User: Which surface of the short form of PPOD2 peroxidase, from Hydra vulgaris, does this minibinder cover?

Target: MKFKAKMKLCILFMMVTSLFAKEKRATLVHKVAIKALVNGLFVCAEKAGKQSLRANRAQIGPWETFEISFSDSQTLTLKSFANGKFVCAEKNGQFPLIANRDQAGPWETFTIVPNKEGVALKSHANGKFVTAENAGKSYLIANRDNADIWERFVIIYL

Starting binder: DPKEKLEKIAEEDPKLAHIALHYFMQFGMPDPSEELKYMPKGKRKKVKKVVKIFRDYAKELEKLLQ

The two are predicted to dock like this:
């Protein structure tokens, strides 16, 4: 029953997103903050982006603000306002996420996936979901096969 | 017709349509009022209106899927 409900939600999402097929070539860019559902805190590019991302801030400032760019309805990159760098799943996602790249390749690319409440982010580096490890007390890292509460985020459009 | 309304909005204001789609996707049926407080009141009202149209369209699609 719950598996079929998730499948139905995914099918509805795909059908609804087909409305944007004409605009597929146009990149849609937004200013956002990202909130981890596990603790209700905003993802921060710590030390002006010099440290890995953590969901530990109650307020949105430049270090919690990202430019999200969609190349299609689900494929995206994140550039930190802290330093103008792309968020990277370092070493094929083996290391925590950090905003340190000038260019966006597979390690900087994510797929947004519906997930009951919020969304999950799957890294193109390794096909794994981004998690706010240790209930958000640790860095964000793309190392989970499934998306449960630690892997759920809310994209807040500014 | 919600499909036609959404197609027109997506053509005329693709950013608005995209924001509304993503809030619809992230919350399904719940009201995103808390998440919308980070944007100006006028924009919040527009987003809420389009989210409702997405909900209407999703209800039509659910009938087609059973």
């Amino acid at each position: 029953m719950k598996f079929k409900a998730k499948m139905k939600l995914c099918i509805l999402f795909m059908m609804v997103t087909s409305l944007f097929a004409k605009e597929k070539r146009a990149t849609l860019v937004h200013k956002v903050a990202i909130k981890a559902l596990v603790n209700g805190l905003f993802v921060c590019a710590e030390k002006a982006g010099k440290q890995s991302l953590r969901a530990n801030r109650a307020q949105i400032g430049p270090w919690e603000t990202f430019e999200i760019s969609f190349s299609d309805s689900q494929t995206l990159t994140l550039k930190s306002f802290a330093n103008g760098k792309f968020v990277c799943a370092e070493k094929n996602g083996q290391f925590p996420l950090i905003a340190n790249r000038d260019q966006a390749g597979p390690w900087e690319t994510f797929t947004i996936v519906p997930n009951k409440e919020g969304v999950a982010l799957k890294s193109h580096a390794n096909g794994k979901f981004v998690t706010a490890e240790n209930a958000g007390k640790s860095y964000l890292i793309a190392n989970r096969d499934n998306a449960d509460i630690w892997e759920r985020f809310v994209i807040i459009y500014l | 017709d919600p499909k036609e309304k959404l197609e027109k909005i997506a053509e005329e204001d693709p950013k608005l349509a995209h924001i509304a789609l993503h809030y619809f996707m992230q919350f399904g049926m719940p009201d995103p009022s808390e998440e919308l407080k980070y944007m100006p009141k006028g924009k919040r009202k527009k987003v809420k209106k389009v989210v409702k149209i997405f909900r209407d369209y999703a209800k039509e699609l659910e009938k087609l899927l059973q």

Reply: It covers a largely hydrophobic surface made of a helix near the target's N-terminus, including L12, V16 and L19, and strands bearing H30, F70 and V154 through Y157. Binder helix 2 lies across the middle, flanked by helices 1, 3 and 4. All structures and binding effects here are predictions from modelled interfaces, not measurements.

User: What does E11→Y + H22→M do to the binder?

Reply: Computed binding stays about level, so the starting design remains the baseline. In helix 2, methionine keeps the histidine's contacts with target I112 and Y157 but loses F70 and the hydrogen bond to Y157, which suggests that bond is dispensable. Position 11, in helix 1, only grazes target E23 either way.

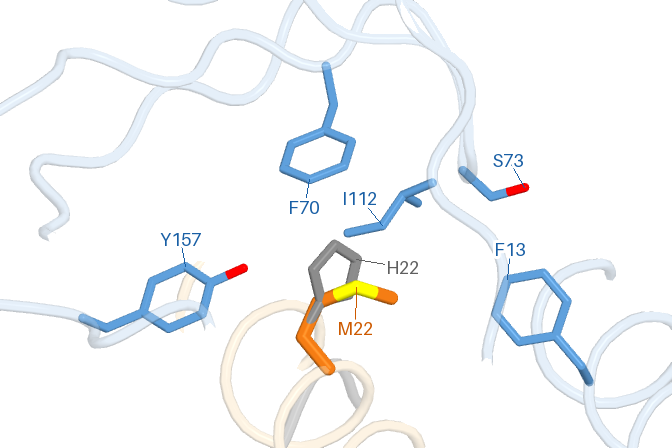
H22→M near target F70, I112 and Y157, with the old side chain gray, the new one orange and target residues blue. The close-ups each come from a single predicted structure, whose polar contacts are dashed; the description keeps to bonds found in a majority of the models.

User: And I19→V + Y23→L + Q26→E + Y38→F?

Reply: Computed binding goes down. In helix 2, V19 keeps the old contacts, but L23 cannot make the tyrosine's hydrogen bond to the target Y157 backbone, and E26 loses packing against target G118. F38, in helix 3, loses target L158, and binder H22 no longer bonds to Y157. Any of these could contribute.

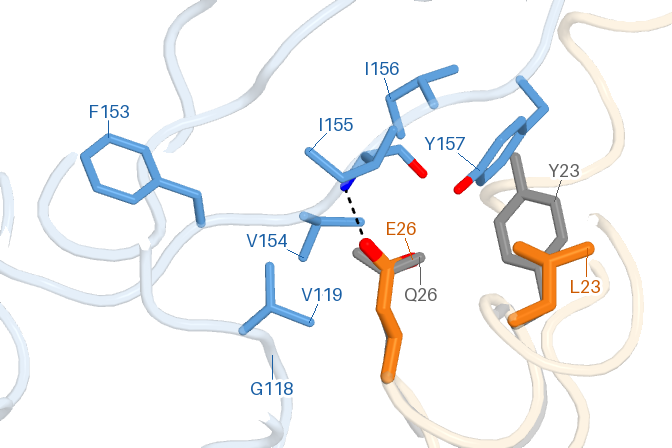
Q26→E and Y23→L beside target G118, V119 and F153 through Y157.

User: What about E11→R + Y23→W + Q26→E + F54→Y?

Reply: This variant also lowers computed binding. Tryptophan at 23 finds no lasting contact, where tyrosine both touches and bonds to target Y157. E26 loses packing with target V154 and I155 and the backbone bond to G118. R11 and, in helix 4, Y54 change little, so positions 23 and 26 are the likelier causes.

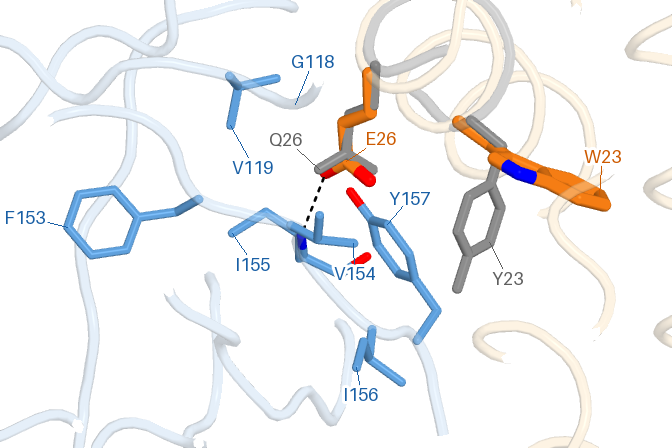
Q26→E and Y23→W with target G118, V119, V154, I155 and Y157.

User: How does P14→E + L65→I fare?

Reply: Computed binding is essentially unchanged. E14, in helix 2, rests against target L28, which proline only brushes. I65, in helix 4, adds target K8 and M15 to I11 and L12, while binder K43 loses its bond to the target L158 backbone. The added contacts bring no net benefit.

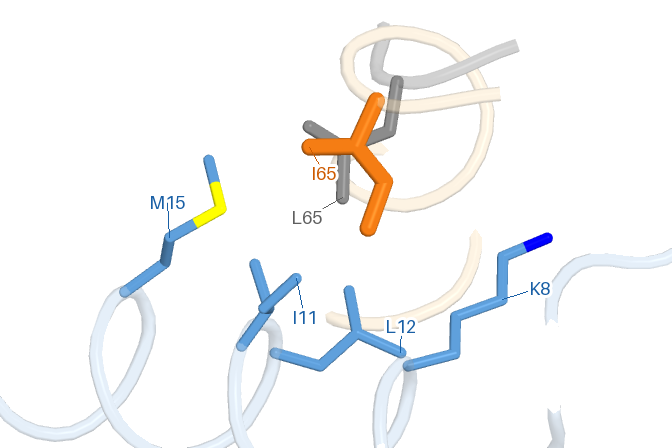
L65→I beside target K8, I11, L12 and M15.

User: What happens with A10→Y alone?

Reply: Computed binding holds steady. This helix 1 position meets target F20 with either side chain. Binder L6 gains contact with F20 and K3 with target L19, but binder A17 and L21 lose F20, so the larger ring seems merely to redistribute the packing.

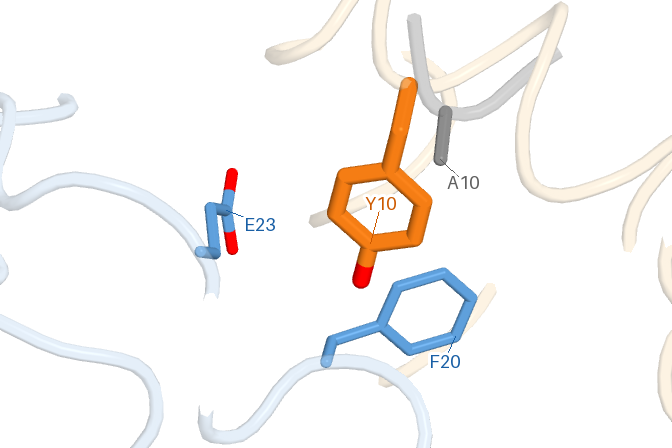
A10→Y near target F20 and E23.

User: And H22→I + M39→L?

Reply: Computed binding goes up, and this pair enters the baseline. I22 gives up the hydrogen bond to target Y157 and sits against F70, I155 and Y157, a greasy pocket that plausibly suits a branched hydrocarbon. L39, in the loop after helix 3, adds target L158 to its Y157 contact. Binder H18 also shifts its hydrogen bond from target H30 to the S73 backbone. Neither substitution can be credited alone.

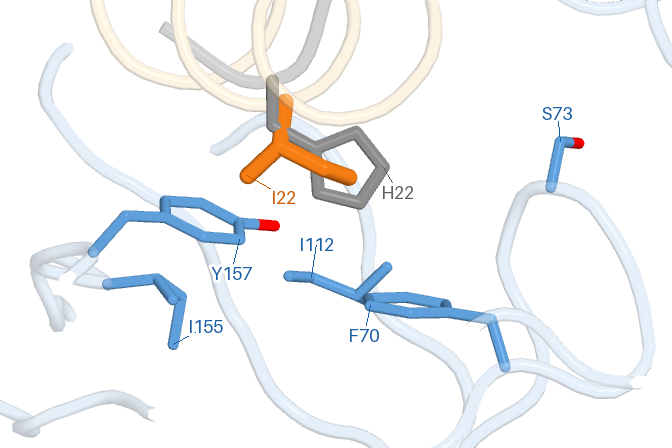
H22→I among target F70, I112, I155 and Y157.

User: What does F27→H + A58→L do?

Reply: It leaves computed binding about where it is. Histidine at 27, in helix 2, loses the phenylalanine's contact with target V154, while position 58, in helix 4, touches target L12 before and after. The V154 contact may matter little, unless leucine offsets its loss.

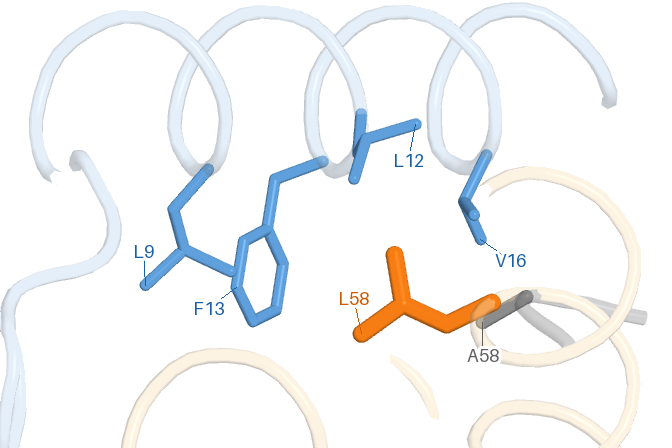
A58→L facing target L9, L12, F13 and V16.

User: What about E35→L + A58→V?

Reply: Down goes computed binding. E35, in helix 3, forms a salt bridge with target K35 and touches I156; leucine trades both for V154. V58 only skims target L12 and V16, and binder F24 loses V16. Either the lost charge pair or looser helix packing could be responsible.

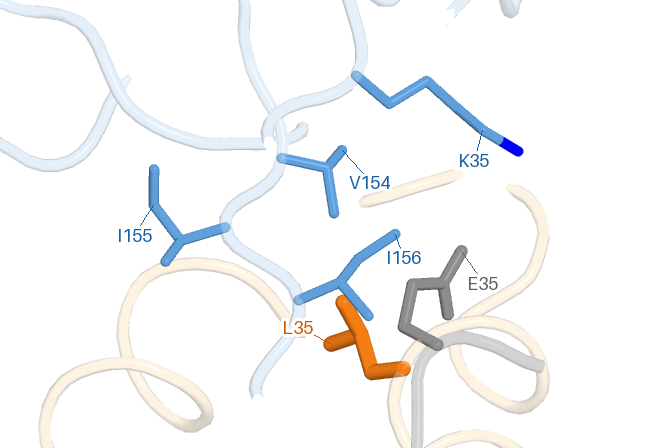
E35→L near target K35, V154 and I156.

User: How about L6→V + H18→V + Q26→D + A58→V?

Reply: Computed binding falls sharply, and no reliable bound arrangement emerges, so the new contacts are unknown. In the baseline, L6 in helix 1 touches target L19, H18 in helix 2 meets F20, L28, F70 and S73, and Q26 bonds to G118 and I155. Shortening all three may remove too much support, but the cause cannot be isolated.

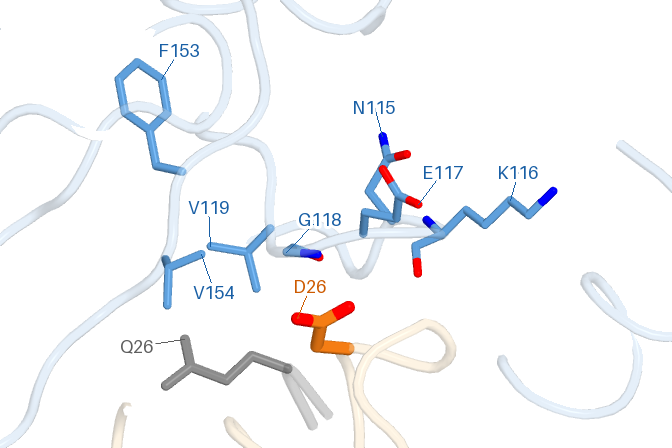
Q26→D near target E117, G118, V119 and V154.

User: What does K15→S do by itself?

Reply: It raises computed binding and joins the baseline. Lysine at this helix 2 position lies against target H30 and bonds to the V29 backbone; serine instead bonds to H30 itself. A short polar group probably fits here better than a long, flexible, charged one, even though binder H18 loses target F20.

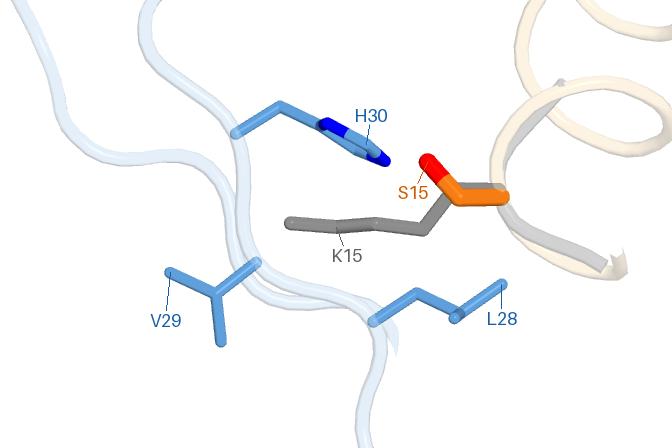
K15→S beside target L28, V29 and H30.

User: And Y38→L + L39→I + L61→V + Q66→M?

Reply: A large drop in computed binding follows. L38 gains target V154 and a backbone bond to Y157, but loses the tyrosine's reach to I60 and L158. I39 loses L158 and scarcely meets Y157, and binder S15 loses its bond to target H30. V61 in helix 4 keeps its contacts and terminal M66 makes no stable ones, which points toward positions 38 and 39.

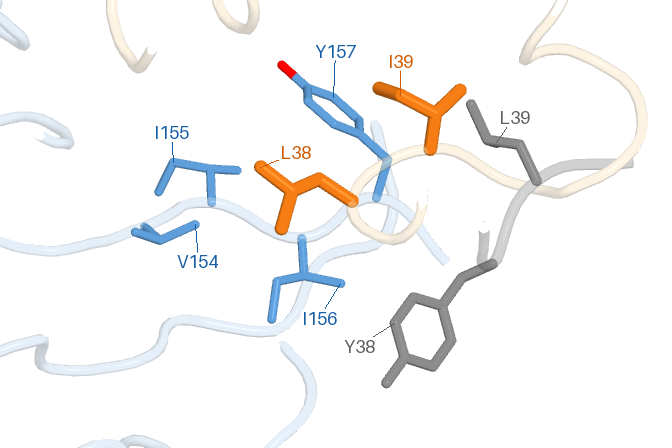
Y38→L and L39→I near target V154 through Y157, with the old binder laid onto the new pose.

User: What about Q26→E + L39→M?

Reply: Computed binding declines. E26 keeps the glutamine's contacts, including the bond to the target I155 backbone, so they do not explain the result, though a negative charge near target E117 may be unfavorable. M39 loses target L158, and the bond from binder S15 to target H30 disappears.

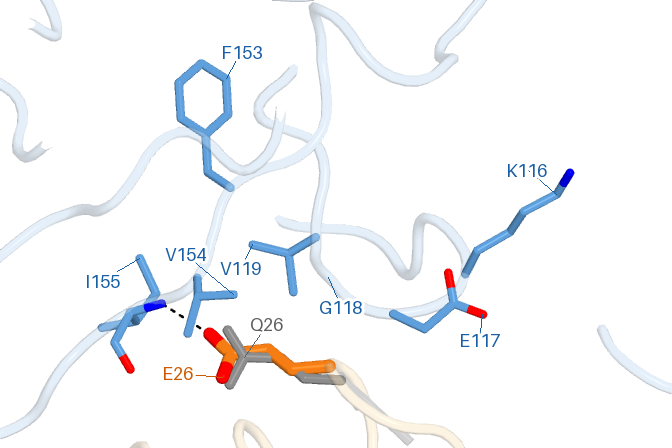
Q26→E beside target E117, G118, V119, V154 and I155.

User: How does Q66→F fare?

Reply: There is no real change in computed binding. Phenylalanine reaches target K8, I11 and L12, where glutamine has no stable partner. A chain end is often mobile, which may be why this extra packing is worth so little.

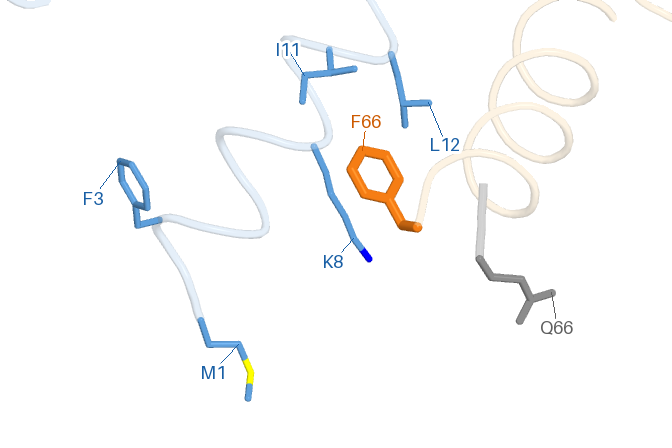
Q66→F near target K8, I11 and L12.

User: And A10→G + F24→H + E35→D + E62→Q?

Reply: Computed binding goes down, despite new contacts. G10 trades target F20 for a backbone bond to R25, D35 makes a salt bridge with target K35 that this baseline lacks, and Q62 in helix 4 reaches target L12. However, H24 in helix 2 largely loses target V16, and binder M25 loses target V113 and V119. Lost hydrophobic packing, or glycine weakening helix 1, may outweigh the gains.

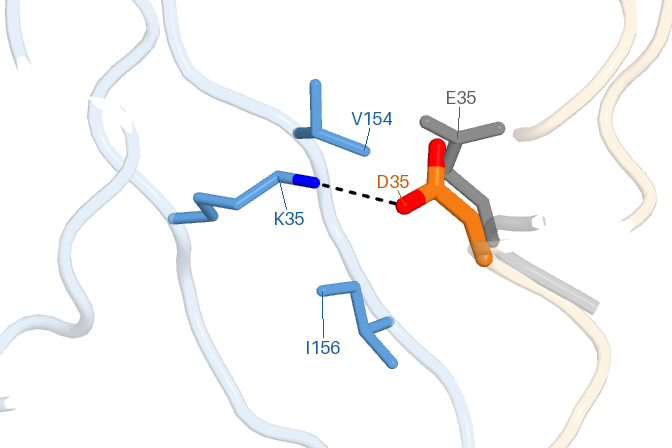
E35→D with target K35, V154 and I156.

User: What does A17→G + L39→A + L65→A + Q66→M do?

Reply: Computed binding drops steeply, and the binder shifts on the target. G17, in helix 2, nearly loses target F20, and A39 loses L158 and most of its hold on Y157. A65 gives up a faint contact with target M15, while M66 adds none. Binder S15 and Y23 also lose their hydrogen bonds. Trimming several side chains together probably unseats the interface.

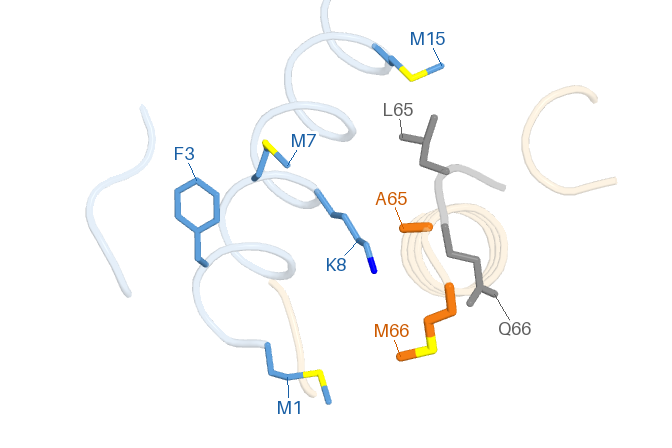
L65→A and Q66→M near target M7, K8 and M15.

User: What about L21→Y + M25→L + P30→K + I53→L?

Reply: Computed binding rises, making this variant the baseline. In helix 2, Y21 moves from target T17 and F20 to V16, and L25 keeps only F13 and P114 of the methionine's partners. K30, in a loop, grazes target E117, and L53 in helix 4 has no stable contact. Binder A10 gains a backbone bond to target R25. These contacts do not clearly explain the gain; closer shape fit or charge attraction might.

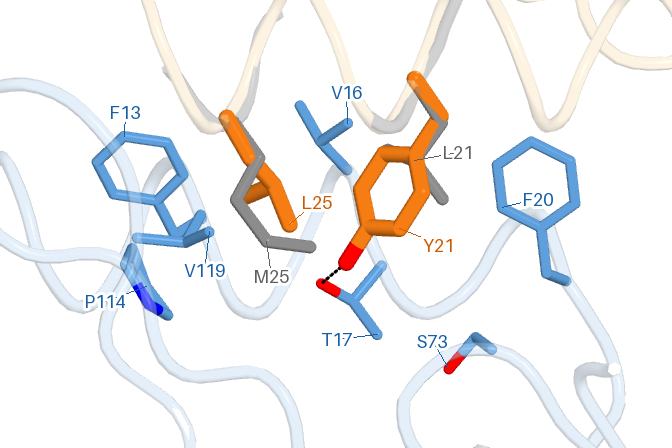
M25→L and L21→Y among target F13, V16, T17, F20 and P114.

User: And E11→D + Q26→I?

Reply: Computed binding is lower. I26 retains the packing and the backbone bond to target G118, but its hydrocarbon side chain cannot bond to the I155 backbone. Binder F27 loses target V154 and L39 loses L158, although K30 gains a salt bridge with E117. D11 gives up only a faint contact with target R25, so position 26 is the likelier cause.

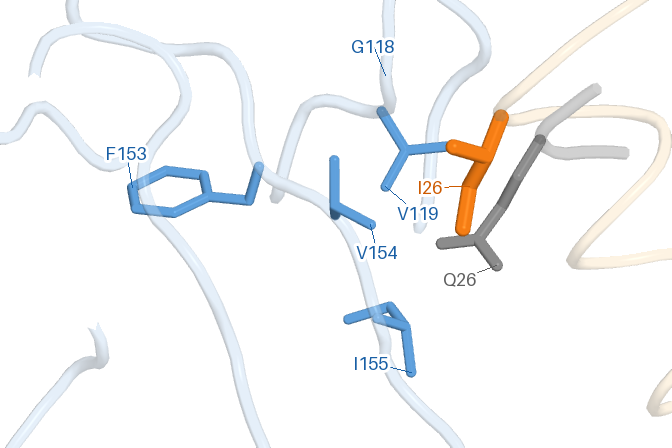
Q26→I beside target G118, V119, V154 and I155.

User: How does Y23→L + A58→Y fare?

Reply: This pair sends computed binding down. L23 still touches target Y157 but lacks the hydroxyl that bonds to its backbone. Y58 reaches target K8, where alanine only brushes L12, and binder S15 loses its bond to target H30. Every variant replacing Y23 fares worse in the predictions, though none changes it alone.

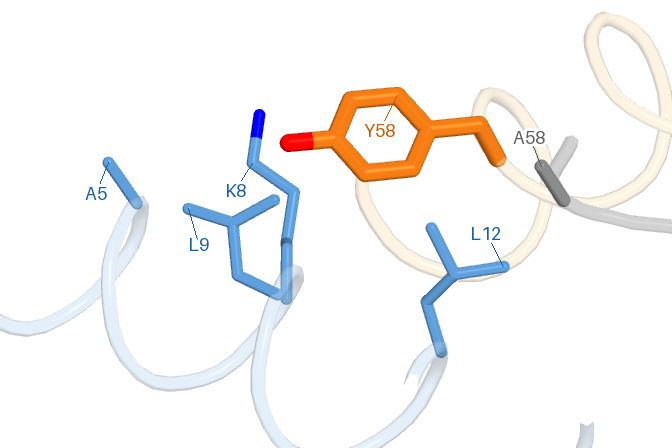
A58→Y near target A5, K8, L9 and L12.

User: Which design comes out best overall?

Reply: It is the one carrying K15→S + L21→Y + H22→I + M25→L + P30→K + M39→L + I53→L. Its computed binding is far above the start, and its interface is predicted with confidence.

Final binder: DPKEKLEKIAEEDPSLAHIAYIYFLQFGMKDPSEELKYLPKGKRKKVKKVVKLFRDYAKELEKLLQ

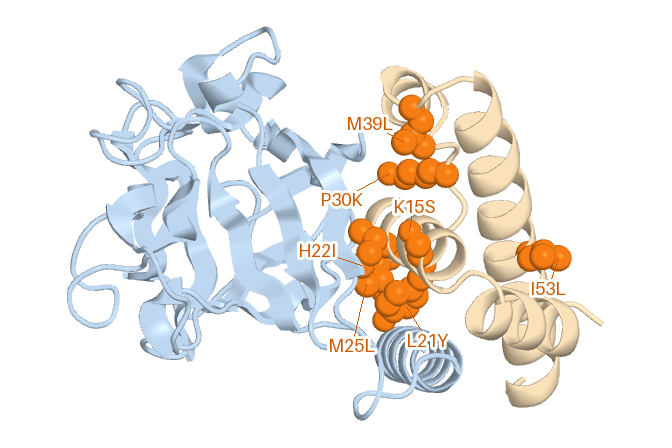
The final complex, with the target pale blue, the binder pale orange and side chains that differ from the start as orange spheres.

User: So what does this target want from a binder?

Reply: The predictions favor a helix 2 that combines hydrophobic packing with well-placed polar groups. That means serine at 15 for target H30, tyrosine at 23 for the Y157 backbone, and neutral glutamine at 26 for G118 and the I155 backbone. Between them, H18 meets target L28, F70 and S73, I22 sits against F70 and Y157, and Y21 and L25 cover V16, F13 and P114. Beyond that helix, the predictions favor tyrosine at 38 and leucine at 39 around target I156 through L158. Only serine 15 shows its benefit in isolation; the other preferences are inferred from combined substitutions.

They argue against acidic or purely hydrophobic residues at 26, replacing Y23, shrinking 38 or 39, and putting glycine into the contacting helices. Extra bulk at 10 or 66 brings no computed gain, and a salt bridge to target K35 or E117 does not by itself ensure one.